The target is a MarR family winged helix-turn-helix transcriptional regulator from Pseudonocardiaceae.

Target sequence: MVEKTTEVPATPGTARPHQRGGATFLLTQLGTHAADRFAARTAELGVSPPQIGLLWWLRQSPGQSQQALARQFNIQPSRVVTFVDELEEQGLAVRGKDPYDRRVRTVSLTERGERTIDAVGRAMGEHEDEITAPLSADERQVLVELLGRLAEHAELGSGVHPGYRNLSPKHGR

Starting binder sequence: SSSILRTAISILRSALASNDKNVLRAAFVLFYRFYDDDRFIKSFEDDEDISDDDDDDIKELRRLMRELLRKYLRFMLNQ

Here is the predicted structure of the unmutated complex.
């Protein structure tokens, strides 16, 4: 349905209909929108968020063995092998030999892997700029501070729900 | 700047206390652009008001961001 902008003012003290929902409604709508846009941008690069996370781990800690990765993540080595196989199939990571123990298989980024991380970094900057485009730099800073205060008050700061805390803080009184 | 740093630390601590994959994913996406340790940290290091307490908070932030990534990867790679 296409709706034309109306010239008739809404109830006093309110903005246009899409802006009248108050802060809580807008946070929900914008959060969903931002998540959808992020997913679309990363899909254009051919990588999922967990793949991006692992690529960055490898960039920070190049040449780790698959055994070391399994220990750091507290997972079975076969799971690491499977995930590294996926990265290798995409040309993003490569296995090599540890210079001190040739029986050990190490994992490193390829040149394409490095370029993919760089492209993801640019896409993240574009994502933030797109979402906050109508705001000045000062307004963006204030927005971050206000959202941070709300998140701290709600103990939800990062979208965190420890399960049950947000369900009953007011009712538990 | 120090209030922003403490707010980021609080958000990361809350996320790390969670075992909910959606919370961990949301936190990872929120802090994703800062996993290159230099970009986010350098924005605070150029601040004229950085104190010794801020230096400790920067170290804590780096530690928490690495732990968030590790916990997120543990969860996602085990699926």
């Amino acid at each position: 349905m296409v709706e034309k902008t109306t010239e008739v003012p809404a109830t006093p003290g309110t903005a246009r209909p899409h802006q009248r929902g108050g802060a809580t409604f807008l946070l929900t709508q914008l959060g969903t929108h931002a998540a959808d846009r992020f997913a679309a941008r990363t899909a254009e690069l051919g990588v999922s968020p967990p793949q991006i996370g692992l690529l960055w781990w490898l960039r920070q800690s190049p040449g780790q063995s698959q055994q070391a990765l399994a220990r750091q993540f507290n997972i079975q080595p076969s799971r690491v092998v499977t995930f590294v196989d996926e990265l290798e199939e995409q040309g993003l990571a490569v296995r090599g030999k540890d210079p001190y123990d040739r029986r050990v298989r190490t994992v490193s980024l390829t040149e394409r892997g490095e370029r993919t991380i760089d492209a993801v970094g640019r896409a993240m900057g574009e994502h933030e700029d797109e979402i906050t485009a109508p705001l000045s730099a000062d307004e963006r800073q204030v927005l971050v501070e206000l959202l941070g205060r709300l998140a701290e008050h709600a103990e939800l700061g990062s979208g965190v729900h420890p399960g049950y805390r947000n369900l009953s803080p007011k009712h538990g009184r | 700047s120090s209030s922003i740093l403490r707010t980021a630390i609080s958000i990361l601590r809350s996320a790390l206390a969670s075992n909910d994959k959606n919370v961990l994913r949301a936190a990872f996406v929120l802090f994703y652009r800062f996993y290159d340790d230099d970009r986010f940290i350098k924005s605070f290091e150029d601040d004229e008001d950085i104190s010794d307490d801020d230096d400790d908070d920067i170290k804590e932030l780096r530690r928490l961001m690495r732990e968030l990534l590790r916990k997120y990867l543990r969860f996602m790679l085990n699926q």

Every structure and effect described here comes from comparing computer predictions, not from measurement.

The first mutant changes binder phenylalanine 28 to lysine in helix 2 and arginine 74 to tyrosine in helix 4. The starting design has no reliable placement on the target, so neither residue has known partners. The mutant is expected to be a weaker binder. It finds no definite position either, leaving no contacts to explain the drop.

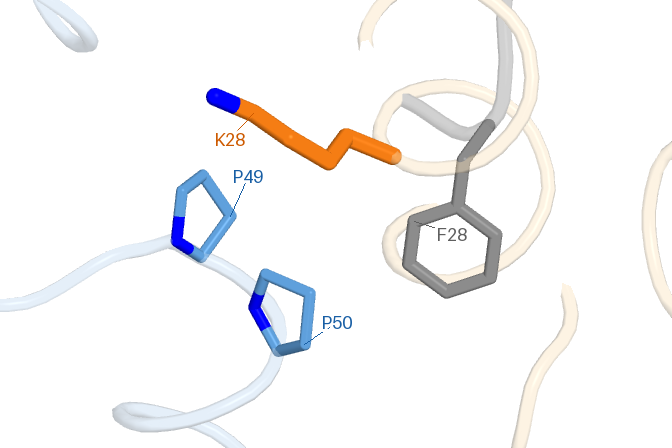
Phenylalanine 28 to lysine near target Pro49 and Pro50, with the old binder superimposed on the new pose (old side chain gray, new orange, target residues blue). Dashes in these pictures mark polar contacts in a single prediction; the text counts only contacts that most of the models share.

Again from the undocked starting design, arginine 25 goes to phenylalanine in helix 2 and leucine 77 to methionine in helix 4. The pair is predicted to be highly advantageous and becomes the best design so far. Binder Phe25 lies against target Phe38, Pro49 and Ile52. Binder Met77 nestles among target Leu54, Phe73, Ile75 and Phe83, with a backbone hydrogen bond to Arg79. Each helix now probably has a hydrophobic anchor, though their contributions cannot be separated.

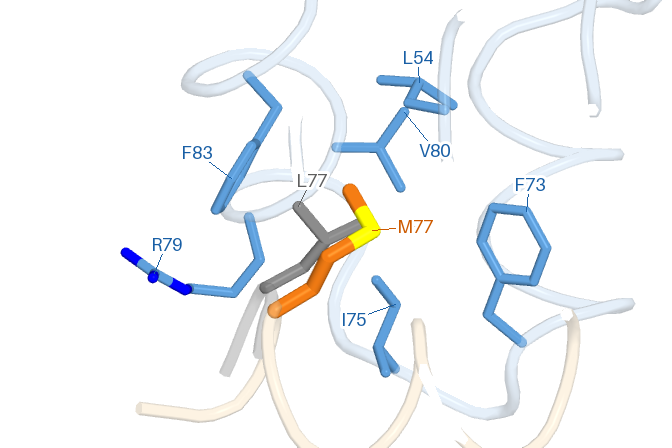
Leucine 77 to methionine among target Leu54, Phe73, Ile75, Arg79, Val80 and Phe83.

The next mutant takes alanine 17 to lysine, valine 29 to glycine, tyrosine 32 to methionine and arginine 66 to glutamine. On the target, the alanine touches Gly157 and the valine Phe38 and Met124. The tyrosine meets Trp56, Gly121 and Met124, hydrogen bonding to the glycine's backbone, while the arginine lies on Trp57 and bonds to Ser61. A stronger binder is expected, and all four mutations are kept. Binder Lys17 and Gln66 let go and Gly29 only grazes its neighbors, but Met32 fits against target Trp56, Ile117 and Met124. The binder shifts, bringing its Phe25 to target Thr42. Smaller or more flexible side chains may let helix 2 settle better.

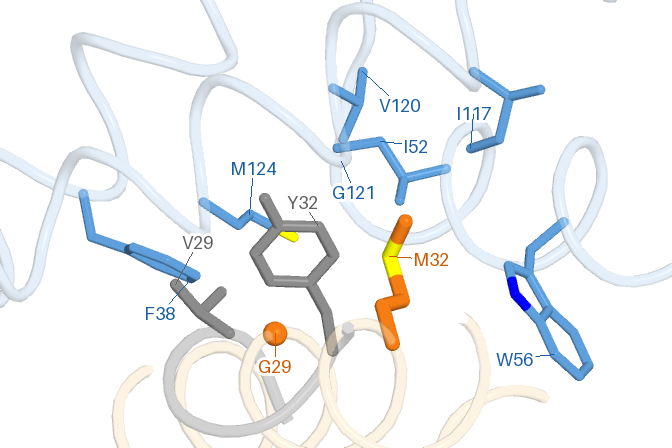
Tyrosine 32 to methionine and valine 29 to glycine, with target Phe38, Trp56, Ile117, Gly121 and Met124.

On that background come alanine 8 to leucine, methionine 32 to serine, leucine 69 to tyrosine and tyrosine 72 to isoleucine. Binder Ala8 has no partner, Met32 fills the patch just described, and Leu69 touches target Trp56 and Phe73. Binder Tyr72 covers target Pro49 and Gly53 and bonds to the proline's backbone. The combination is predicted to be severely damaging. Binder Ser32 reaches only target Trp56, Tyr69 moves to target Trp57 and Gln60, and Ile72 loses contact. Both helices probably give up useful packing.

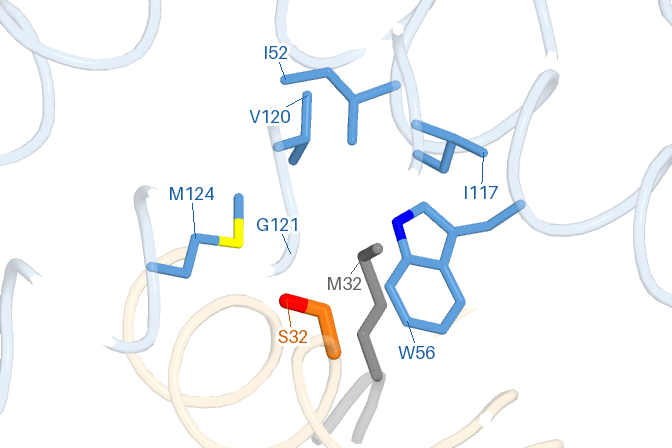
Methionine 32 to serine, with target Trp56, Ile117, Val120 and Met124.

Another mutant combines isoleucine 4 to leucine, serine 10 to alanine, methionine 32 to glutamate and glutamine 79 to tyrosine. Besides the buried methionine, binder Ile4 is free, Ser10 brushes target Ser158 and Gly159, and Gln79 makes a backbone hydrogen bond to target Arg79. This is expected to be a much weaker binder. That bond disappears, and binder Glu32 keeps target Trp56 and Met124 but misses Ile117. A carboxylate in such greasy surroundings is a likely cost.

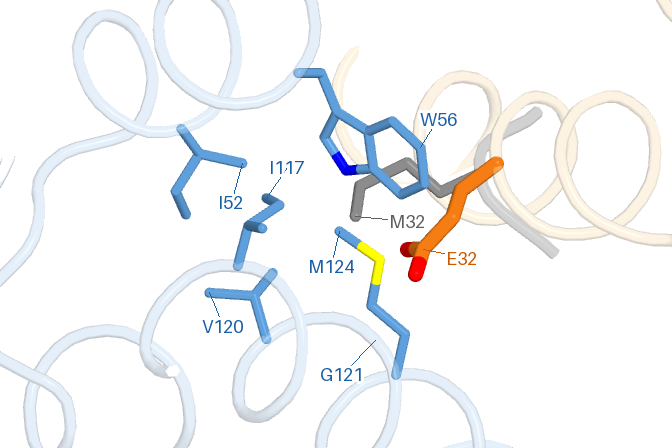
Methionine 32 to glutamate, with target Trp56, Ile117, Val120 and Met124.

Next, alanine 8 goes to methionine, isoleucine 11 to valine, phenylalanine 40 to tyrosine and methionine 76 to leucine. Of these, only Met76 is well engaged, on target Pro49 and Pro50, while Ile11 skims target Leu167. Heavy damage is predicted. The pose moves, yet binder Leu76 retains both prolines, so the contacts offer no clear explanation.

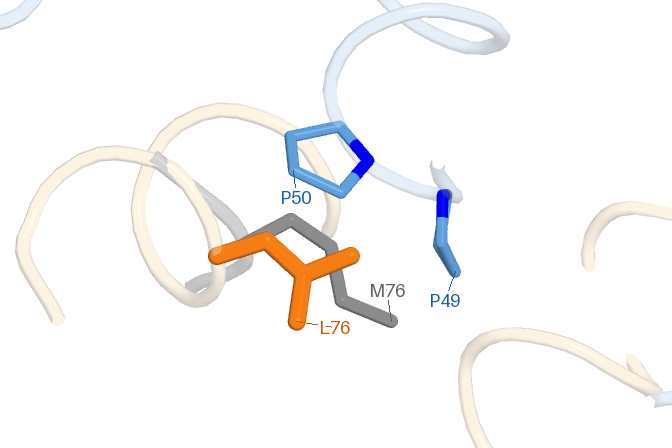
Methionine 76 to leucine beside target Pro49 and Pro50.

Threonine 7 to serine is then joined by leucine 30 to glutamate, aspartate 36 to glutamate and glutamate 48 to aspartate. Binder Thr7 grazes target Gly163 and Tyr164, Asp36 forms a salt bridge with target Arg59, and the others have no lasting partners. The set is predicted to be tolerated, without gain, and is not kept. Binder Glu36 trades the bridge for contact with target Gly121, and Glu30 approaches the like charge of target Glu128. The bridge thus appears dispensable.

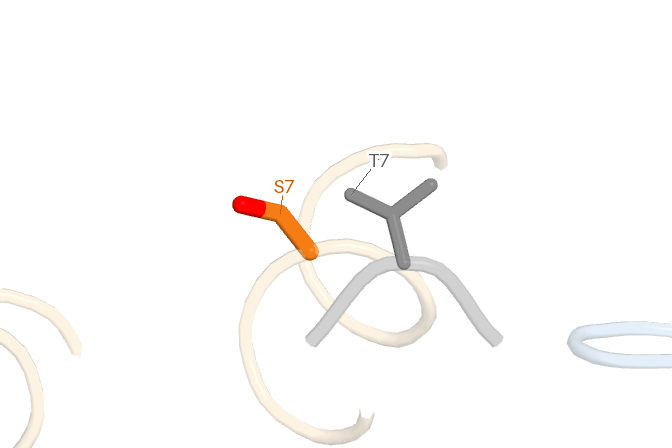
Threonine 7 to serine, with the old binder superimposed on the new pose and no target residue near enough to draw.

The following mutant has serine 14 to alanine, phenylalanine 28 to tyrosine, phenylalanine 34 to tyrosine and phenylalanine 40 to leucine. Binder Ser14 bonds to the backbone of target Leu156, Phe28 rests on target Ile52, Gly53 and Trp56, and the other two make no stable contact. Much weaker binding is expected. The hydrogen bond goes, binder Tyr28 loses target Trp56, and Phe25 slips off target Thr42 and Ile52. The added hydroxyl at 28 may fit poorly on this nonpolar surface.

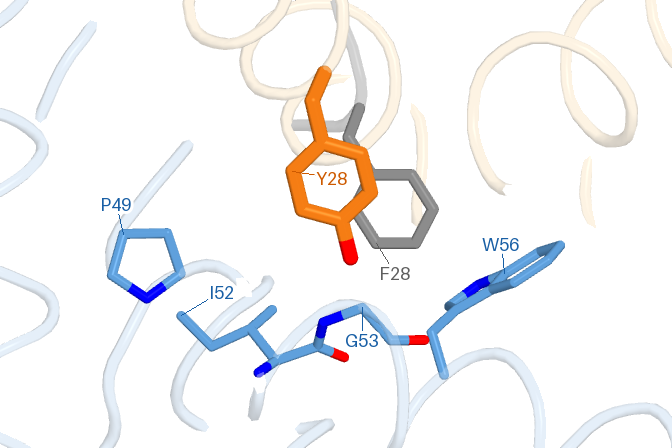
Phenylalanine 28 to tyrosine, with target Pro49, Ile52, Gly53 and Trp56.

Threonine 7 to serine returns with phenylalanine 34 to methionine, replacing one residue that grazes the target and one without a partner. The pair is predicted to be advantageous, giving a new best design so far. Binder Ser7 merely brushes target Val144 and Met34 stays unengaged. Far away, however, binder Asn78 gains packing on target Ile75 and hydrogen bonds to the backbones of Asn74 and Gln76. The benefit seems indirect, and cannot be assigned to either mutation.

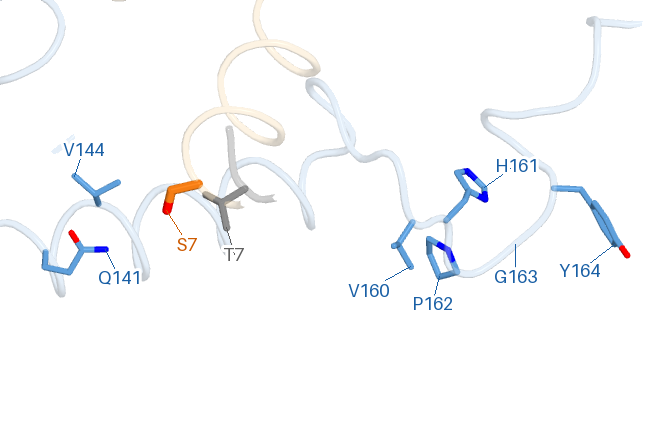
Threonine 7 to serine near target Gln141, Val144, Gly163 and Tyr164.

From there, serine 7 goes to tyrosine, arginine 13 to alanine, phenylalanine 25 to tryptophan and tyrosine 35 to asparagine. On the target, the serine skims Val144, the arginine touches Gly159, the tyrosine meets Trp56, and the phenylalanine spans Phe38, Thr42, Pro49, Ile52 and Met124. The result is expected to be a far weaker binder. Binder Tyr7 and Ala13 make no lasting contact, and Trp25 loses target Met124 as the pose shifts. The larger ring may not seat as well.

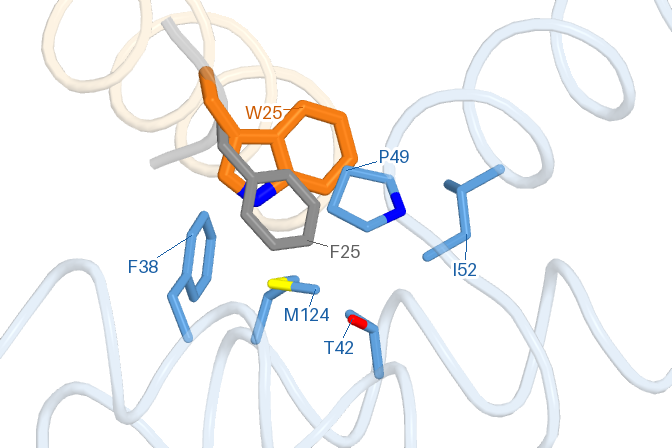
Phenylalanine 25 to tryptophan among target Phe38, Thr42, Pro49, Ile52 and Met124.

Phenylalanine 28 to tyrosine is now combined with leucine 69 to tryptophan, arginine 70 to aspartate and leucine 73 to methionine. The phenylalanine lies on target Ile52, Gly53 and Trp56. The other three all touch target Phe73, with binder Leu69 also meeting Trp56 and Trp57, and binder Leu73 meeting Gly53. This is predicted to be severely damaging. No convincing pose survives, perhaps because so much of the central packing changes at once.

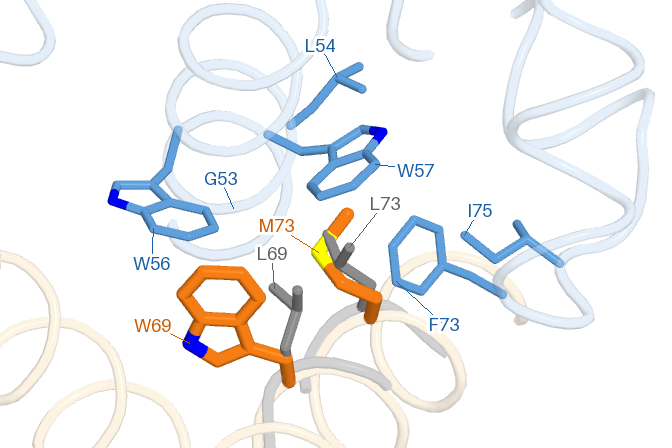
Leucine 69 to tryptophan and leucine 73 to methionine, superimposed on the earlier pose, with target Gly53, Trp56, Trp57 and Phe73.

Another pair is phenylalanine 28 to methionine, over target Ile52, Gly53 and Trp56, and methionine 76 to phenylalanine, over target Pro49 and Pro50. A weaker binder is expected. Binder Phe76 keeps the prolines, but Met28 holds only target Trp56. A flat ring probably covers the surface around the glycine better than a slender chain.

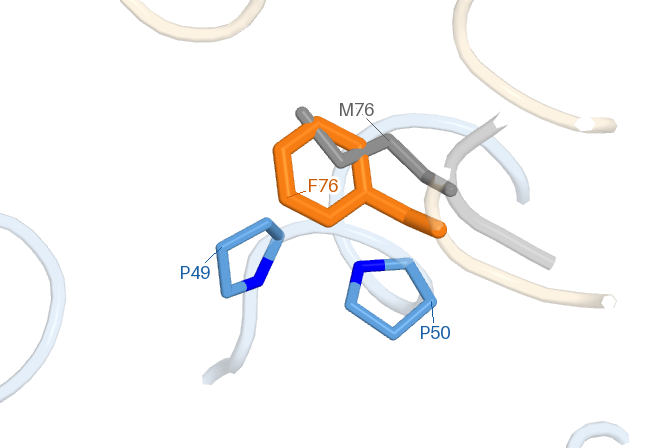
Methionine 76 to phenylalanine beside target Pro49 and Pro50.

The same phenylalanine 28 to methionine mutation is paired with aspartate 37 to arginine, at a loop position without target partners. The prediction is that this is damaging. Binder Met28 again loses target Ile52 and Gly53, Arg37 finds no partner, and Asn78 loosens its hold. This fits a preference for the ring, although the arginine could share responsibility.

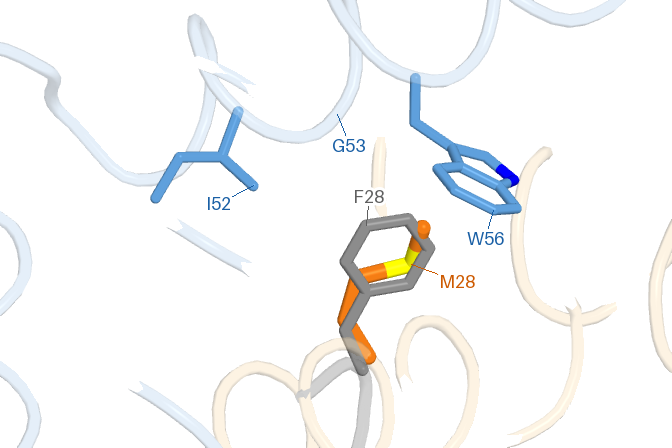
Phenylalanine 28 to methionine, with target Ile52, Gly53 and Trp56.

Aspartate 37 to arginine then accompanies serine 3 to proline, whose original side chain just reaches target Gln141. Binding is expected to be weaker. Binder Pro3 makes no contact, Arg37 grazes target Gln60, and Asn78 loses its grip on target Asn74, Ile75 and Gln76. Proline might disturb helix 1, or arginine might be unwelcome near target Arg59.

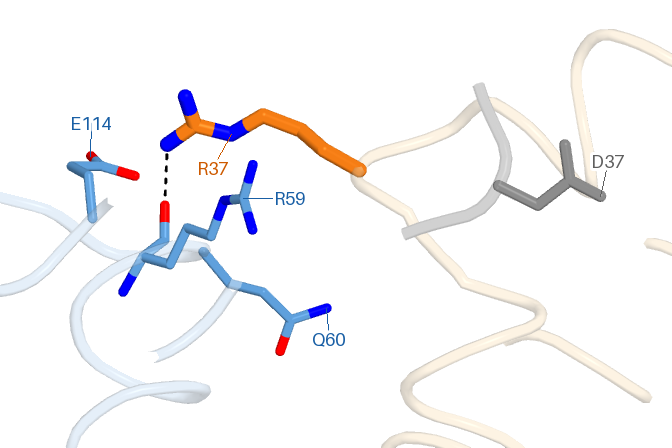
Aspartate 37 to arginine near target Arg59, Gln60 and Glu114, with the old binder superimposed on the new pose.

Within helix 2, phenylalanine 25 goes to tyrosine, glycine 29 to valine, phenylalanine 31 to methionine and tyrosine 35 to isoleucine. The first is the anchor by target Phe38, the glycine grazes target Phe38 and Met124, and the other rings flank target Trp56. The set is predicted to be very damaging. Binder Tyr25 keeps only target Phe38 and Pro49, Val29 presses on that same phenylalanine, and both Met31 and Phe28 leave target Trp56. Extra bulk at 25 and 29 may lever the helix away.

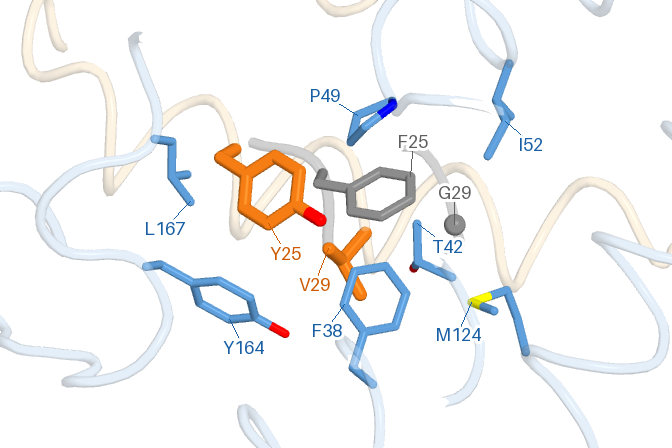
Phenylalanine 25 to tyrosine and glycine 29 to valine, with target Phe38, Thr42, Pro49, Ile52 and Met124.

Aspartate 36 to glutamine is tried with leucine 73 to tryptophan. The aspartate pairs with target Arg59, and the leucine sits on target Gly53 and Phe73. A much weaker binder is expected. Binder Gln36 turns to target Gly121, while Trp73 bonds to the backbone of target Pro50 and reaches Leu54, Phe73, Ile75 and Phe83. Despite these additions, binder Tyr72, Met77 and Asn78 all lose contacts. Since losing the salt bridge was tolerated earlier, crowding by the tryptophan is the likelier cause.

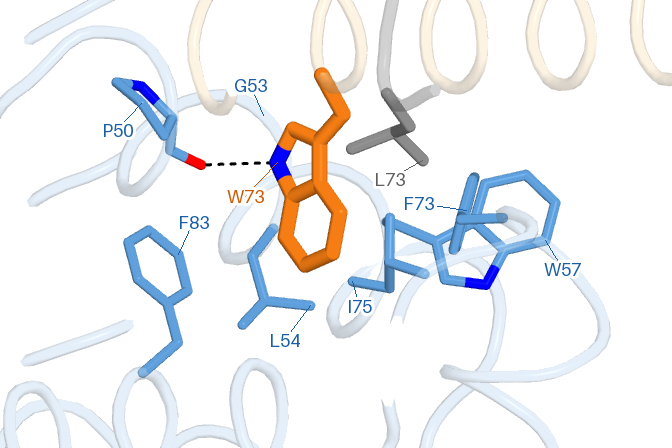
Leucine 73 to tryptophan among target Pro50, Gly53, Leu54, Phe73, Ile75 and Phe83.

The best design overall is the mutant that added Ser7 and Met34 to Lys17, Phe25, Gly29, Met32, Gln66 and Met77. It docks confidently and is expected to be a far stronger binder than the start.

Final binder sequence: SSSILRSAISILRSALKSNDKNVLFAAFGLFMRMYDDDRFIKSFEDDEDISDDDDDDIKELRRLMQELLRKYLRFMMNQ

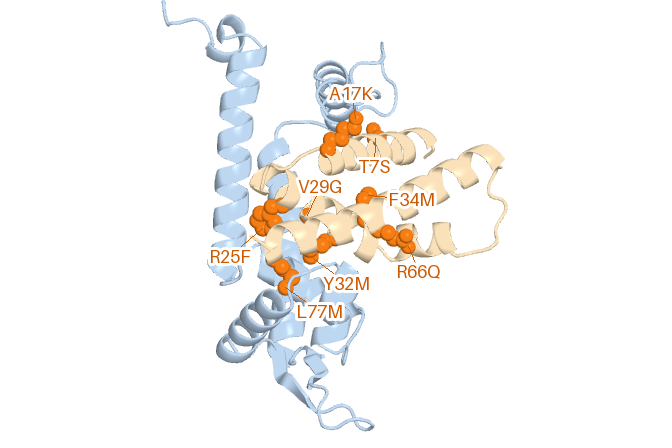
The final complex, with the target pale blue, the binder pale orange and side chains that differ from the start as orange spheres.

For this target, the predictions favor two helices presenting closely fitted hydrophobic side chains, although no mutation was tested alone. On binder helix 2, they favor phenylalanine at 25 between target Phe38 and Ile52, phenylalanine at 28 over target Gly53, and methionine at 32 by target Ile117 and Met124. Glycine at 29 appears to leave useful room, and rings at 31 and 35 flank target Trp56.

On binder helix 4, they favor leucines at 69 and 73 against target Phe73, tyrosine at 72 and methionine at 76 by target Pro49, and methionine at 77 reaching target Ile75 and Phe83. Binder Asn78 adds hydrogen bonds to the neighboring target loop, while the salt bridge from binder Asp36 seems optional. The predictions disfavor serine or glutamate at binder position 32, replacing Phe28, and larger rings at 25, 69 or 73, where extra bulk tends to come with lost contacts elsewhere.